# Minibinder edits against an exosome protein from Nitrososphaeria

The target is an exosome protein from Nitrososphaeria, and the sequence used may be a single domain of it.

Target sequence: MAKLEVTIEVIIHATEDIEKFYEGFSEMFGLEKDIFSVSQVIGHFDNPIITIRAKITKKEALGFLAKFLEKISENQKNEIIEHIEERTENSTLYIRFDKQMFIQGKIEFREKEAIRLKIHTPVYNKKDTVKVFSEIFQKVI

Starting binder sequence: GPPEYEPSGSGLPASELAYVLLKRYDAIAAAGADDEALAARFTPEEVERLIRYFLLTGRNSLLLPRTQAKFARVLRKLAREFGREEEFEAARRQ

The predicted pose of the binder on its target:
């Protein structure tokens, strides 16, 4: 319980409006702009590519997960739980959801053009991975 | 599934492809060239991905407002050159 960490990461392209992402995080999750760090690289076509990243821990991470689970359907919750083992590496569960749908106030799971969640907690025995993450999700439901 | 949910080595993300479209359009227009010259810079697969991306941007686009309007206008030109204008118009009505 005590060592829960959530990392939120978004790649924002030159044509996209970073302020809509900040507004989305504030409105949907109560996460303010100042918790995000900003970095930039130049893409293959000389286009700016911005990454914003936030790391939240402990109580704040549990609060975030509770709000996240409130925004998704029971089928989406089951999808996460059913795929925990294959979506976890190095004690970190990865969840991705669509950037455009997020701006519209909805969570839709997507592999590309996605907001990336990394949910980390100690898993001392790899065989316990599903149990550990399932218990976290059941606790906040 | 794989540990990384975003596969490496895939083609350009649709949002970067949209940037490339607008950048190439500006260059073509500045040179006084036509829509056929623009179309020569893209593949049918890229046009399909751009139309799908446009559909997803819907009513509340993640794009900058001026970029959204320009993207719609330029993509229509590109879609016409690839015989996909009807598909674009269906997406625009959504």
């Amino acid at each position: 319980m005590a060592k829960l960490e959530v990392t939120i990461e978004v790649i924002i392209h030159a044509t996209e409006d970073i302020e809509k992402f900040y507004e989305g995080f504030s409105e949907m999750f109560g996460l303010e702009k100042d918790i995000f760090s900003v970095s930039q690289v130049i893409g293959h076509f000389d286009n700016p590519i911005i990454t914003i990243r936030a790391k939240i821990t402990k109580k704040e991470a549990l609060g975030f997960l509770a709000k996240f689970l409130e925004k998704i359907s029971e089928n989406q919750k089951n999808e996460i739980i059913e795929h925990i083992e294959e979506r976890t590496e190095n004690s970190t569960l990865y969840i991705r959801f669509d950037k455009q749908m997020f701006i519209q106030g909805k969570i839709e799971f997507r592999e590309k053009e996605a907001i990336r969640l990394k949910i980390h907690t100690p898993v001392y025995n790899k065989k316990d991975t599903v149990k550990v993450f399932s218990e976290i999700f059941q606790k906040v439901i | 599934g794989p540990p990384e949910y975003e596969p490496s080595g895939s083609g350009l993300p649709a949002s970067e492809l949209a940037y490339v479209l607008l950048k190439r359009y500006d260059a073509i227009a500045a040179a006084g060239a036509d829509d056929e010259a623009l179309a020569a810079r893209f593949t049918p697969e890229e046009v399909e991905r751009l139309i799908r991306y446009f559909l997803l941007t819907g009513r509340n686009s993640l794009l900058l407002p001026r970029t959204q309007a320009k993207f719609a206008r330029v993509l229509r030109k590109l879609a016409r050159e690839f015989g996909r204008e009807e598909e674009f118009e269906a997406a625009r009505r959504q």

Every structure and every effect on binding described here is a computational prediction; nothing was measured in the laboratory.

## Round 1: T57D and L63W

This round changes two binder residues together, Thr57 in helix 3 and Leu63 in the loop that follows. In silico, the double variant's affinity is on par with that of the best design so far, here the starting design, which stays in place. T57D brings in a negative charge and L63W a much larger aromatic ring. The model does not settle on a reliable placement of the binder before or after the edits, so there are no dependable contacts with which to explain the result.

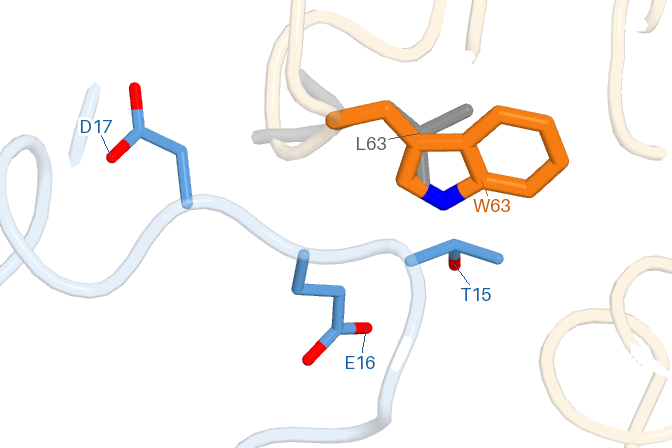
Close-up of L63W near the target's Thr15, Glu16 and Asp17, with the old side chain in gray, the new one in orange and the target's residues in blue. Dashes in these pictures mark polar contacts in a single prediction; the description keeps to bonds found in a majority of the models.

## Round 2: S61A

Ser61 lies in the same binder loop, and the edit trims its hydroxyl to a plain methyl. Annotation for S61A: predicted to be affinity-reducing. The starting design remains the best design so far. Alanine can't hydrogen-bond through its side chain as serine can, but neither version has a reliably modelled position on the target, so the cause stays open.

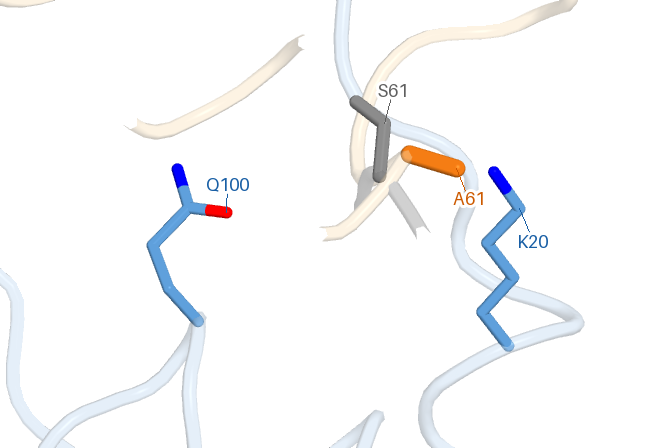
Close-up of S61A, with the target's Lys20 and Gln100 drawn.

## Round 3: L64K

Leu64 closes the loop just before helix 4, and here it becomes lysine. Once L64K is made, the binder is predicted to grip the target more tightly than the best design so far does, so the edit is carried forward. Leu64 had no dependable contacts to compare. Lys64 now has them: its side chain hydrogen-bonds to the backbone of the target's Ala14, its backbone pairs with that of Thr15, and it lies against Thr15, Glu16 and Asp17. A likely reason is charge, since a positive lysine suits a spot beside two acidic residues.

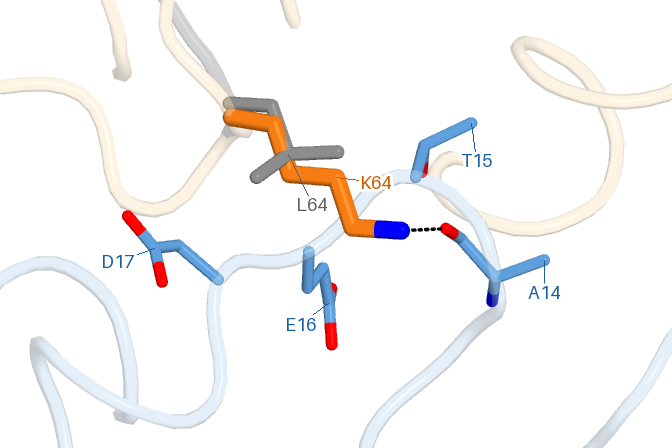
Close-up of L64K beside the target's Ala14, Thr15, Glu16 and Asp17.

## Round 4: S8G

Ser8 sits in the binder's N-terminal loop, and the edit removes its side chain altogether. S8G is predicted to leave the binder about as potent at binding the target as the best design so far, which is kept unchanged. Neither Ser8 nor Gly8 holds a lasting contact with the target. That probably explains the flat result: there is no interaction here to lose.

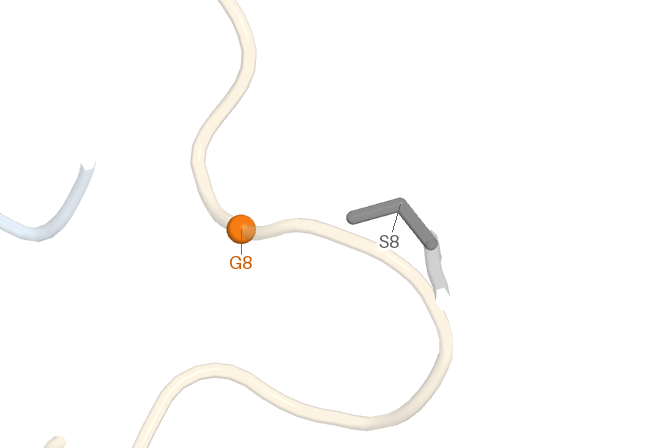
Close-up of S8G, with the old binder laid onto the new pose and no target residue close enough to be drawn.

## Round 5: E36A

Glu36 is in helix 2, and the edit swaps its charged side chain for a methyl group. In silico, the E36A variant's affinity is on par with that of the best design so far, which stays as it was. Neither residue keeps any lasting contact with the target, so the lost charge probably has no partner there to miss it.

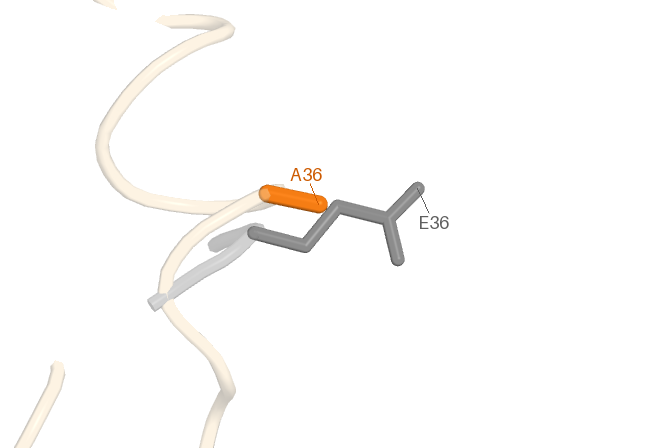
Close-up of E36A, with no target residue close enough to be drawn.

## Round 6: Y19F and R59M

Two edits come together: Y19F in helix 1 and R59M in the loop after helix 3. Annotation for Y19F with R59M: predicted to be affinity-reducing. The best design so far is kept. Tyr19 rests against the target's Ala14, Thr15 and Asn47, while Arg59 has no lasting contact. With both edits in place, the model no longer gives a reliable binding position. Phenylalanine lacks tyrosine's hydroxyl and methionine lacks arginine's charge; either loss could matter, and this round can't separate them.

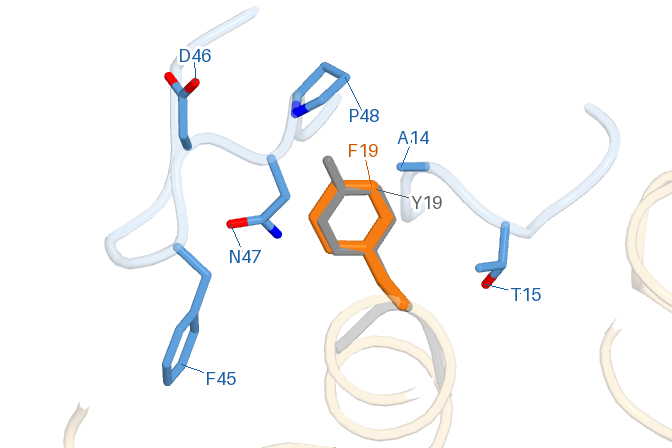
Close-up of Y19F, with the target's Ala14, Thr15, Phe45, Asp46, Asn47 and Pro48 drawn.

## Round 7: E16V and R59K

Another pair: E16V in helix 1, and R59K at the loop position changed in the previous round. Once E16V and R59K are made, the binder is predicted to grip the target far more tightly than the best design so far does, and both are carried forward. Glu16 lies against the target's His13 and hydrogen-bonds to Asn47; Val16 keeps the first contact and gives up the second. Lys59 gains a hydrogen bond from its backbone to Gln104, whereas Arg59 had no lasting contact. Elsewhere, the binder's Leu62 loses its contact with Phe21. Val16 may suit the spot by being uncharged, but the gain belongs to the pair, and neither edit can be credited alone.

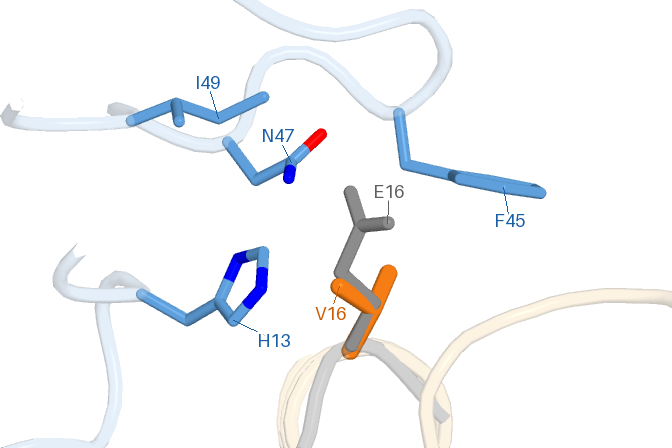
Close-up of E16V, with the target's His13, Phe45, Asn47 and Ile49 drawn.

## Round 8: N60T

Asn60 is the next residue along that loop, and the edit replaces its amide side chain with a smaller one bearing a hydroxyl. N60T is predicted to render the binder less potent at binding the target than the best design so far, which stays. Asn60 hydrogen-bonds through its side chain to the backbone of the target's Ile103 and through its own backbone to Gln100, and it also rests against Gln104. Thr60 keeps the Gln100 bond and the contact with Gln104, and adds a backbone bond to Gln104, but the bond to Ile103 goes. Lys59 also loses its bond to Gln104. Threonine has no amide, which probably accounts for the lost Ile103 bond, and new contacts by the binder's Pro13 and Leu63 don't make up for it.

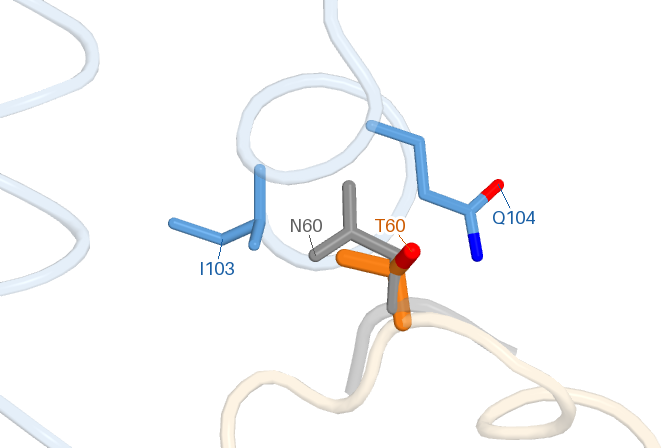
Close-up of N60T, with the target's Ile103 and Gln104 drawn.

## Round 9: T67P

Thr67 is near the start of helix 4, and the edit puts a rigid proline there. In silico, the T67P variant's affinity declines sharply relative to the best design so far, which is kept. Thr67 sits against the target's Thr15; with Pro67, the model loses a reliable binding position altogether. Proline's stiff ring restricts the backbone, which may disturb this stretch of the binder.

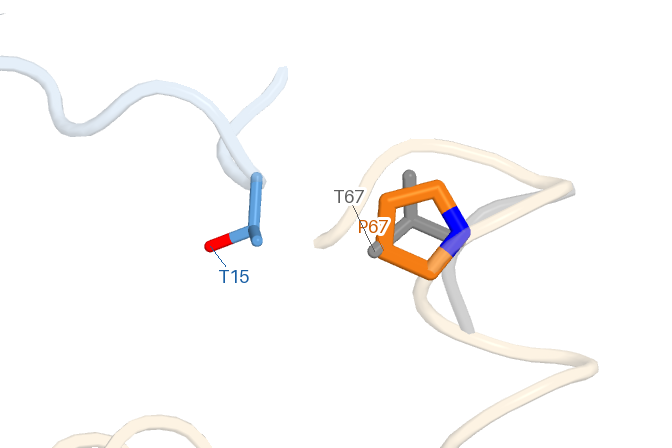
Close-up of T67P, with the target's Thr15 drawn.

## Round 10: P13H

Pro13 lies just before helix 1, and the edit exchanges it for a polar, aromatic histidine. Annotation for P13H: predicted to be affinity-reducing. The best design so far is unchanged. Pro13 makes only a slight contact with the target's Glu113. The binder's new His13 touches both Glu113 and the target's own His13, and hydrogen-bonds to Glu113, while the binder's Ser15 gains a bond to Thr15. These contacts look richer, so they don't explain the decline.

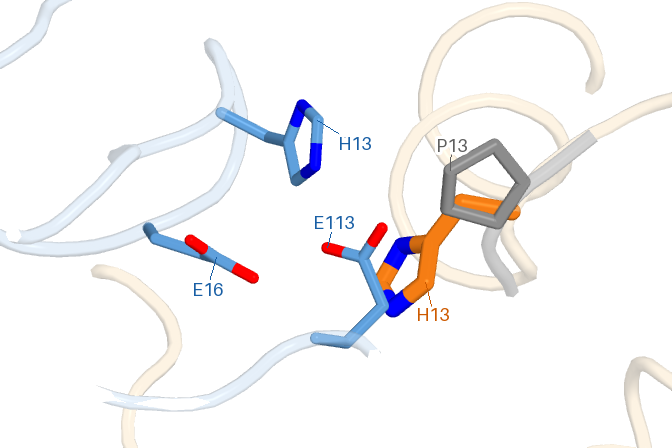
Close-up of P13H, with the target's His13, Glu16 and Glu113 drawn.

## Round 11: L56Q

Leu56 is in helix 3, and the edit turns a greasy side chain into a polar one of similar length. Once L56Q is made, the binder is predicted to grip the target more loosely than the best design so far does, and that design stays. Leu56 only grazes the target's Gln100; Gln56 grazes Gln100 and Gln104. The contacts hardly change, though the loss of a hydrophobic side chain may play a part.

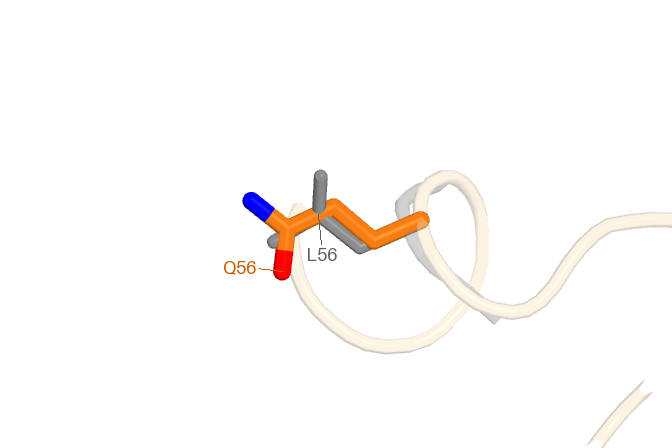
Close-up of L56Q, with no target residue close enough to be drawn.

## Round 12: L62Q

Leu62 sits in the middle of the loop between helices 3 and 4, and it undergoes the same leucine-to-glutamine change. L62Q is predicted to render the binder far less potent at binding the target than the best design so far, which is kept. Leu62 lies against the target's Glu16, Lys99 and Gln100, and its backbone hydrogen-bonds to Asp17 and Gln100. With Gln62, no reliable binding position remains. The likely reason is polarity: glutamine is a poor replacement for a hydrophobic side chain at a well-contacted spot.

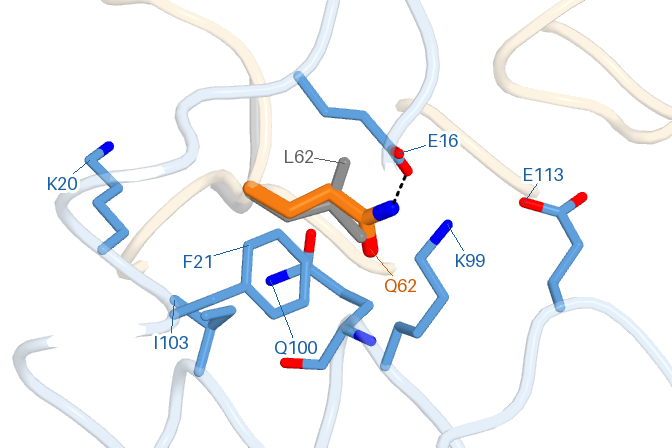
Close-up of L62Q, with the target's Glu16, Lys20, Phe21, Lys99, Gln100, Ile103 and Glu113 drawn.

## Round 13: A18V

Ala18 is in helix 1, and the edit gives it a larger hydrophobic side chain. In silico, the A18V variant's affinity improves over that of the best design so far, and the edit is carried forward. Ala18 has only a slight contact with the target's Thr15, while Val18 sits firmly against it. The binder's Pro13 now rests against His13 and Glu113, and its Leu63 against Glu16, though Ser15 loses its contact with His13. Valine's extra bulk probably fills space that alanine leaves open.

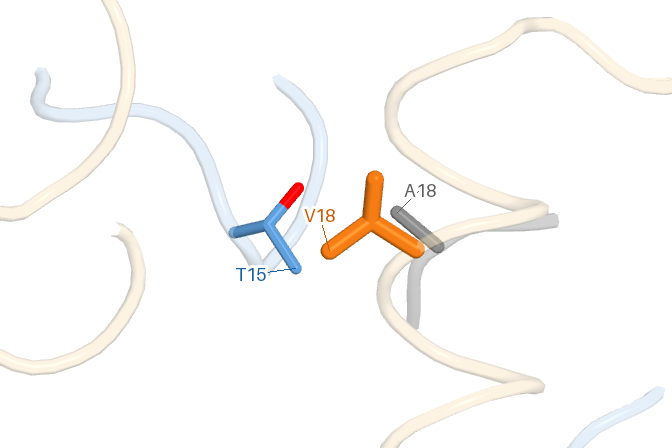
Close-up of A18V, with the target's Thr15 drawn.

## Round 14: E4R

Glu4 is in the N-terminal loop, and the edit reverses its charge. Annotation for E4R: predicted to be affinity-neutral. The best design so far stays as it was. Glu4 lies against the target's Ile11, and Arg4 holds no lasting contact. Ile11 is uncharged, so Glu4's charge probably gains little from it.

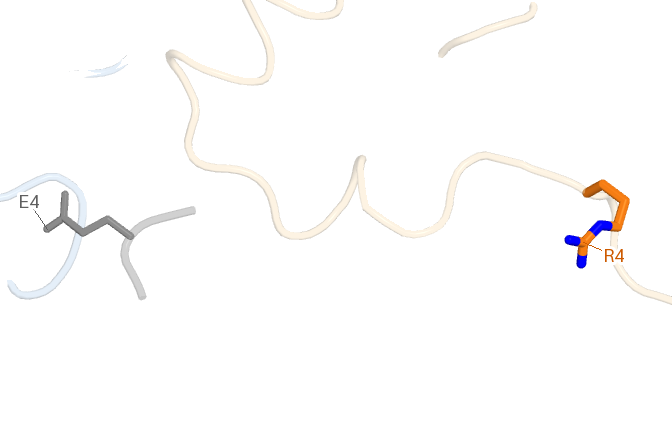
Close-up of E4R, with the old binder laid onto the new pose and no target residue close enough to be drawn.

## Round 15: T67P, with Val18 in place

The proline edit in helix 4 returns, now in a binder that carries Val18. Once T67P is made, the binder is predicted to grip the target more loosely than the best design so far does, and Thr67 is kept. This time Pro67 still rests against the target's Thr15, as Thr67 does, but Val18 loses its own contact with Thr15. Proline's rigidity again offers a plausible reason.

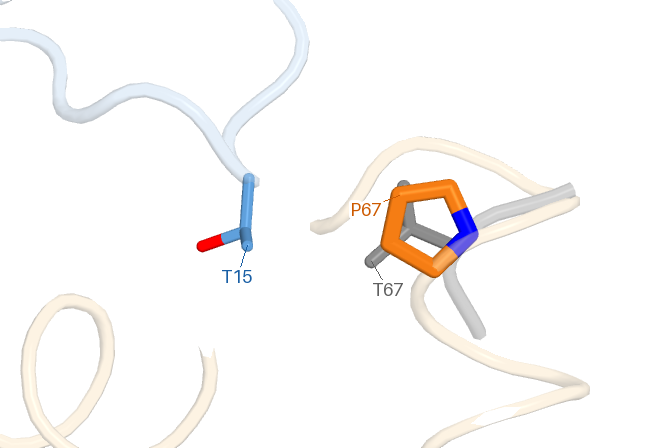
Close-up of T67P in the Val18 binder, with the target's Thr15 drawn.

## Round 16: S8G, with Val18 in place

The N-terminal serine-to-glycine edit is also repeated in the Val18 binder. S8G is predicted to leave the binder about as potent at binding the target as the best design so far, which doesn't change. As before, neither residue has a lasting contact with the target, so removing the small side chain probably costs nothing there.

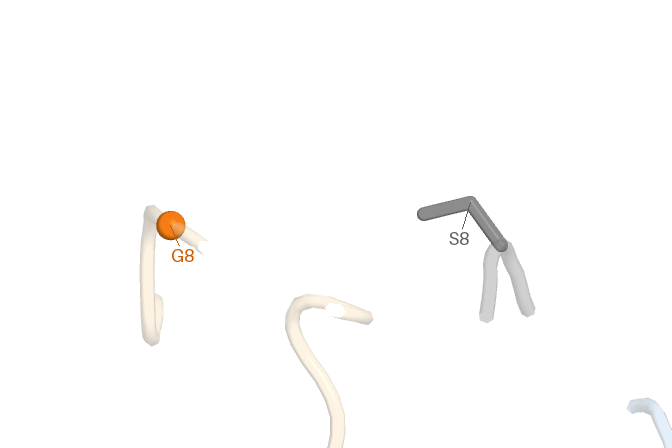
Close-up of S8G in the Val18 binder, with the old binder laid onto the new pose and no target residue close enough to be drawn.

## Round 17: V16I

Val16, in helix 1, becomes isoleucine, which is one carbon larger and equally hydrophobic. In silico, the V16I variant's affinity declines relative to the best design so far, which keeps its valine. Val16 sits against the target's His13. Ile16 does too and also reaches Phe45, while the binder's Ser15 regains contact with His13. The added contacts don't explain the decline; the extra bulk may fit less well.

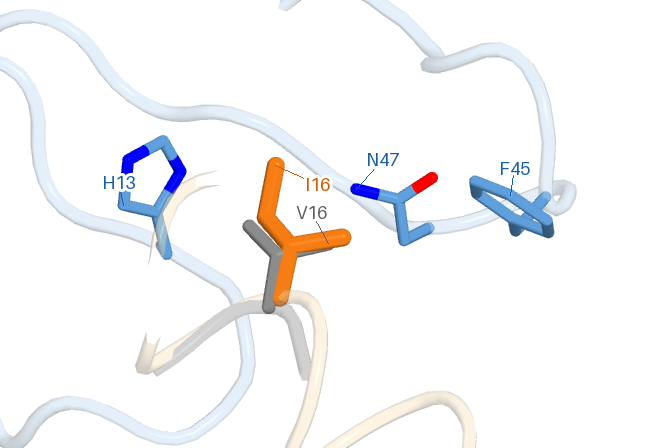
Close-up of V16I, with the target's His13, Phe45 and Asn47 drawn.

## Round 18: E4D

Position 4 changes again, this time to a shorter residue with the same negative charge. Annotation for E4D: predicted to be affinity-neutral. Glu4 stays. Its contact with the target's Ile11 gives way to a faint one between Asp4 and Arg110. As with E4R, losing the Ile11 contact has no clear predicted cost, so that contact probably contributes little.

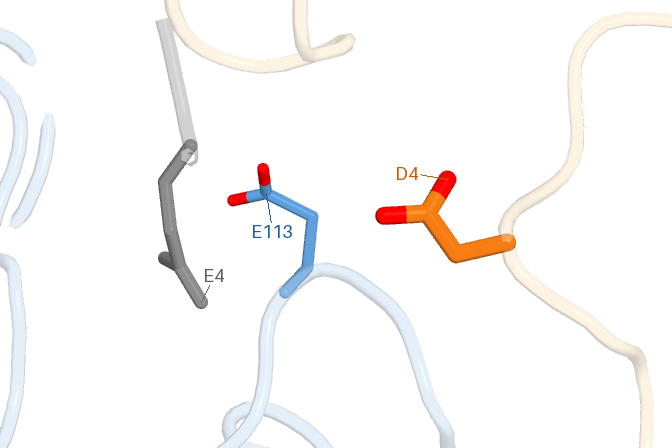
Close-up of E4D, with the old binder laid onto the new pose and the target's Glu113 drawn.

## The overall best design

The overall best is the starting design with E16V, A18V, R59K and L64K. It is predicted to bind far more strongly than the starting design, and its modelled position on the target is a confident one.

Final binder sequence: GPPEYEPSGSGLPASVLVYVLLKRYDAIAAAGADDEALAARFTPEEVERLIRYFLLTGKNSLLKPRTQAKFARVLRKLAREFGREEEFEAARRQ

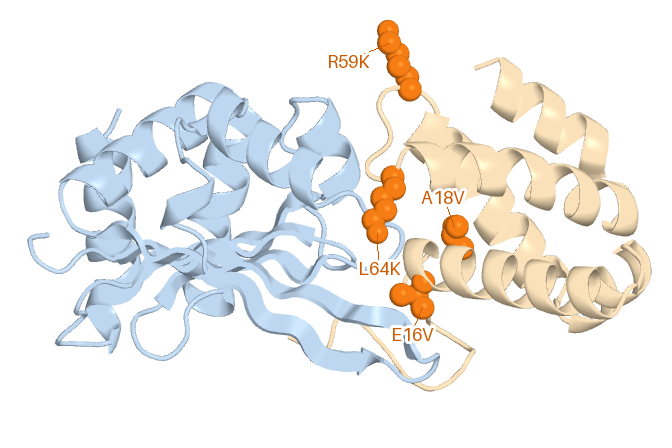
The whole final complex, with the target in pale blue, the binder in pale orange and the side chains that differ from the start shown as orange spheres.

## What this target wants from a binder

The predictions favor two binder segments working together: helix 1, and the loop from Lys59 to Lys64 that leads into helix 4.

In the loop, position 62 needs a hydrophobic side chain such as leucine, set among the target's Glu16, Lys99, Gln100 and Ile103; glutamine there is the change to avoid. Position 60 favors asparagine, whose side chain bonds to the backbone of Ile103. Position 64 favors a positive lysine next to Glu16 and Asp17. Serine is favored over alanine at position 61, though the reason is unclear.

On helix 1, position 18 favors valine over alanine against Thr15. Position 16 favors valine over the larger isoleucine beside His13; valine's advantage over glutamate was seen only together with R59K, so it is less certain. Tyr19 is worth keeping for its contacts with Ala14, Thr15 and Asn47, although its one test was paired with R59M.

Around these segments, the predictions favor keeping Pro13, Leu56 and Thr67. Proline at position 67 does poorly in both backgrounds. Positions 4, 8 and 36 tolerate the changes tried, so they are better places to adjust other properties than to seek affinity. Extra contacts alone are a poor guide: P13H and V16I both add some, and both are predicted to weaken binding.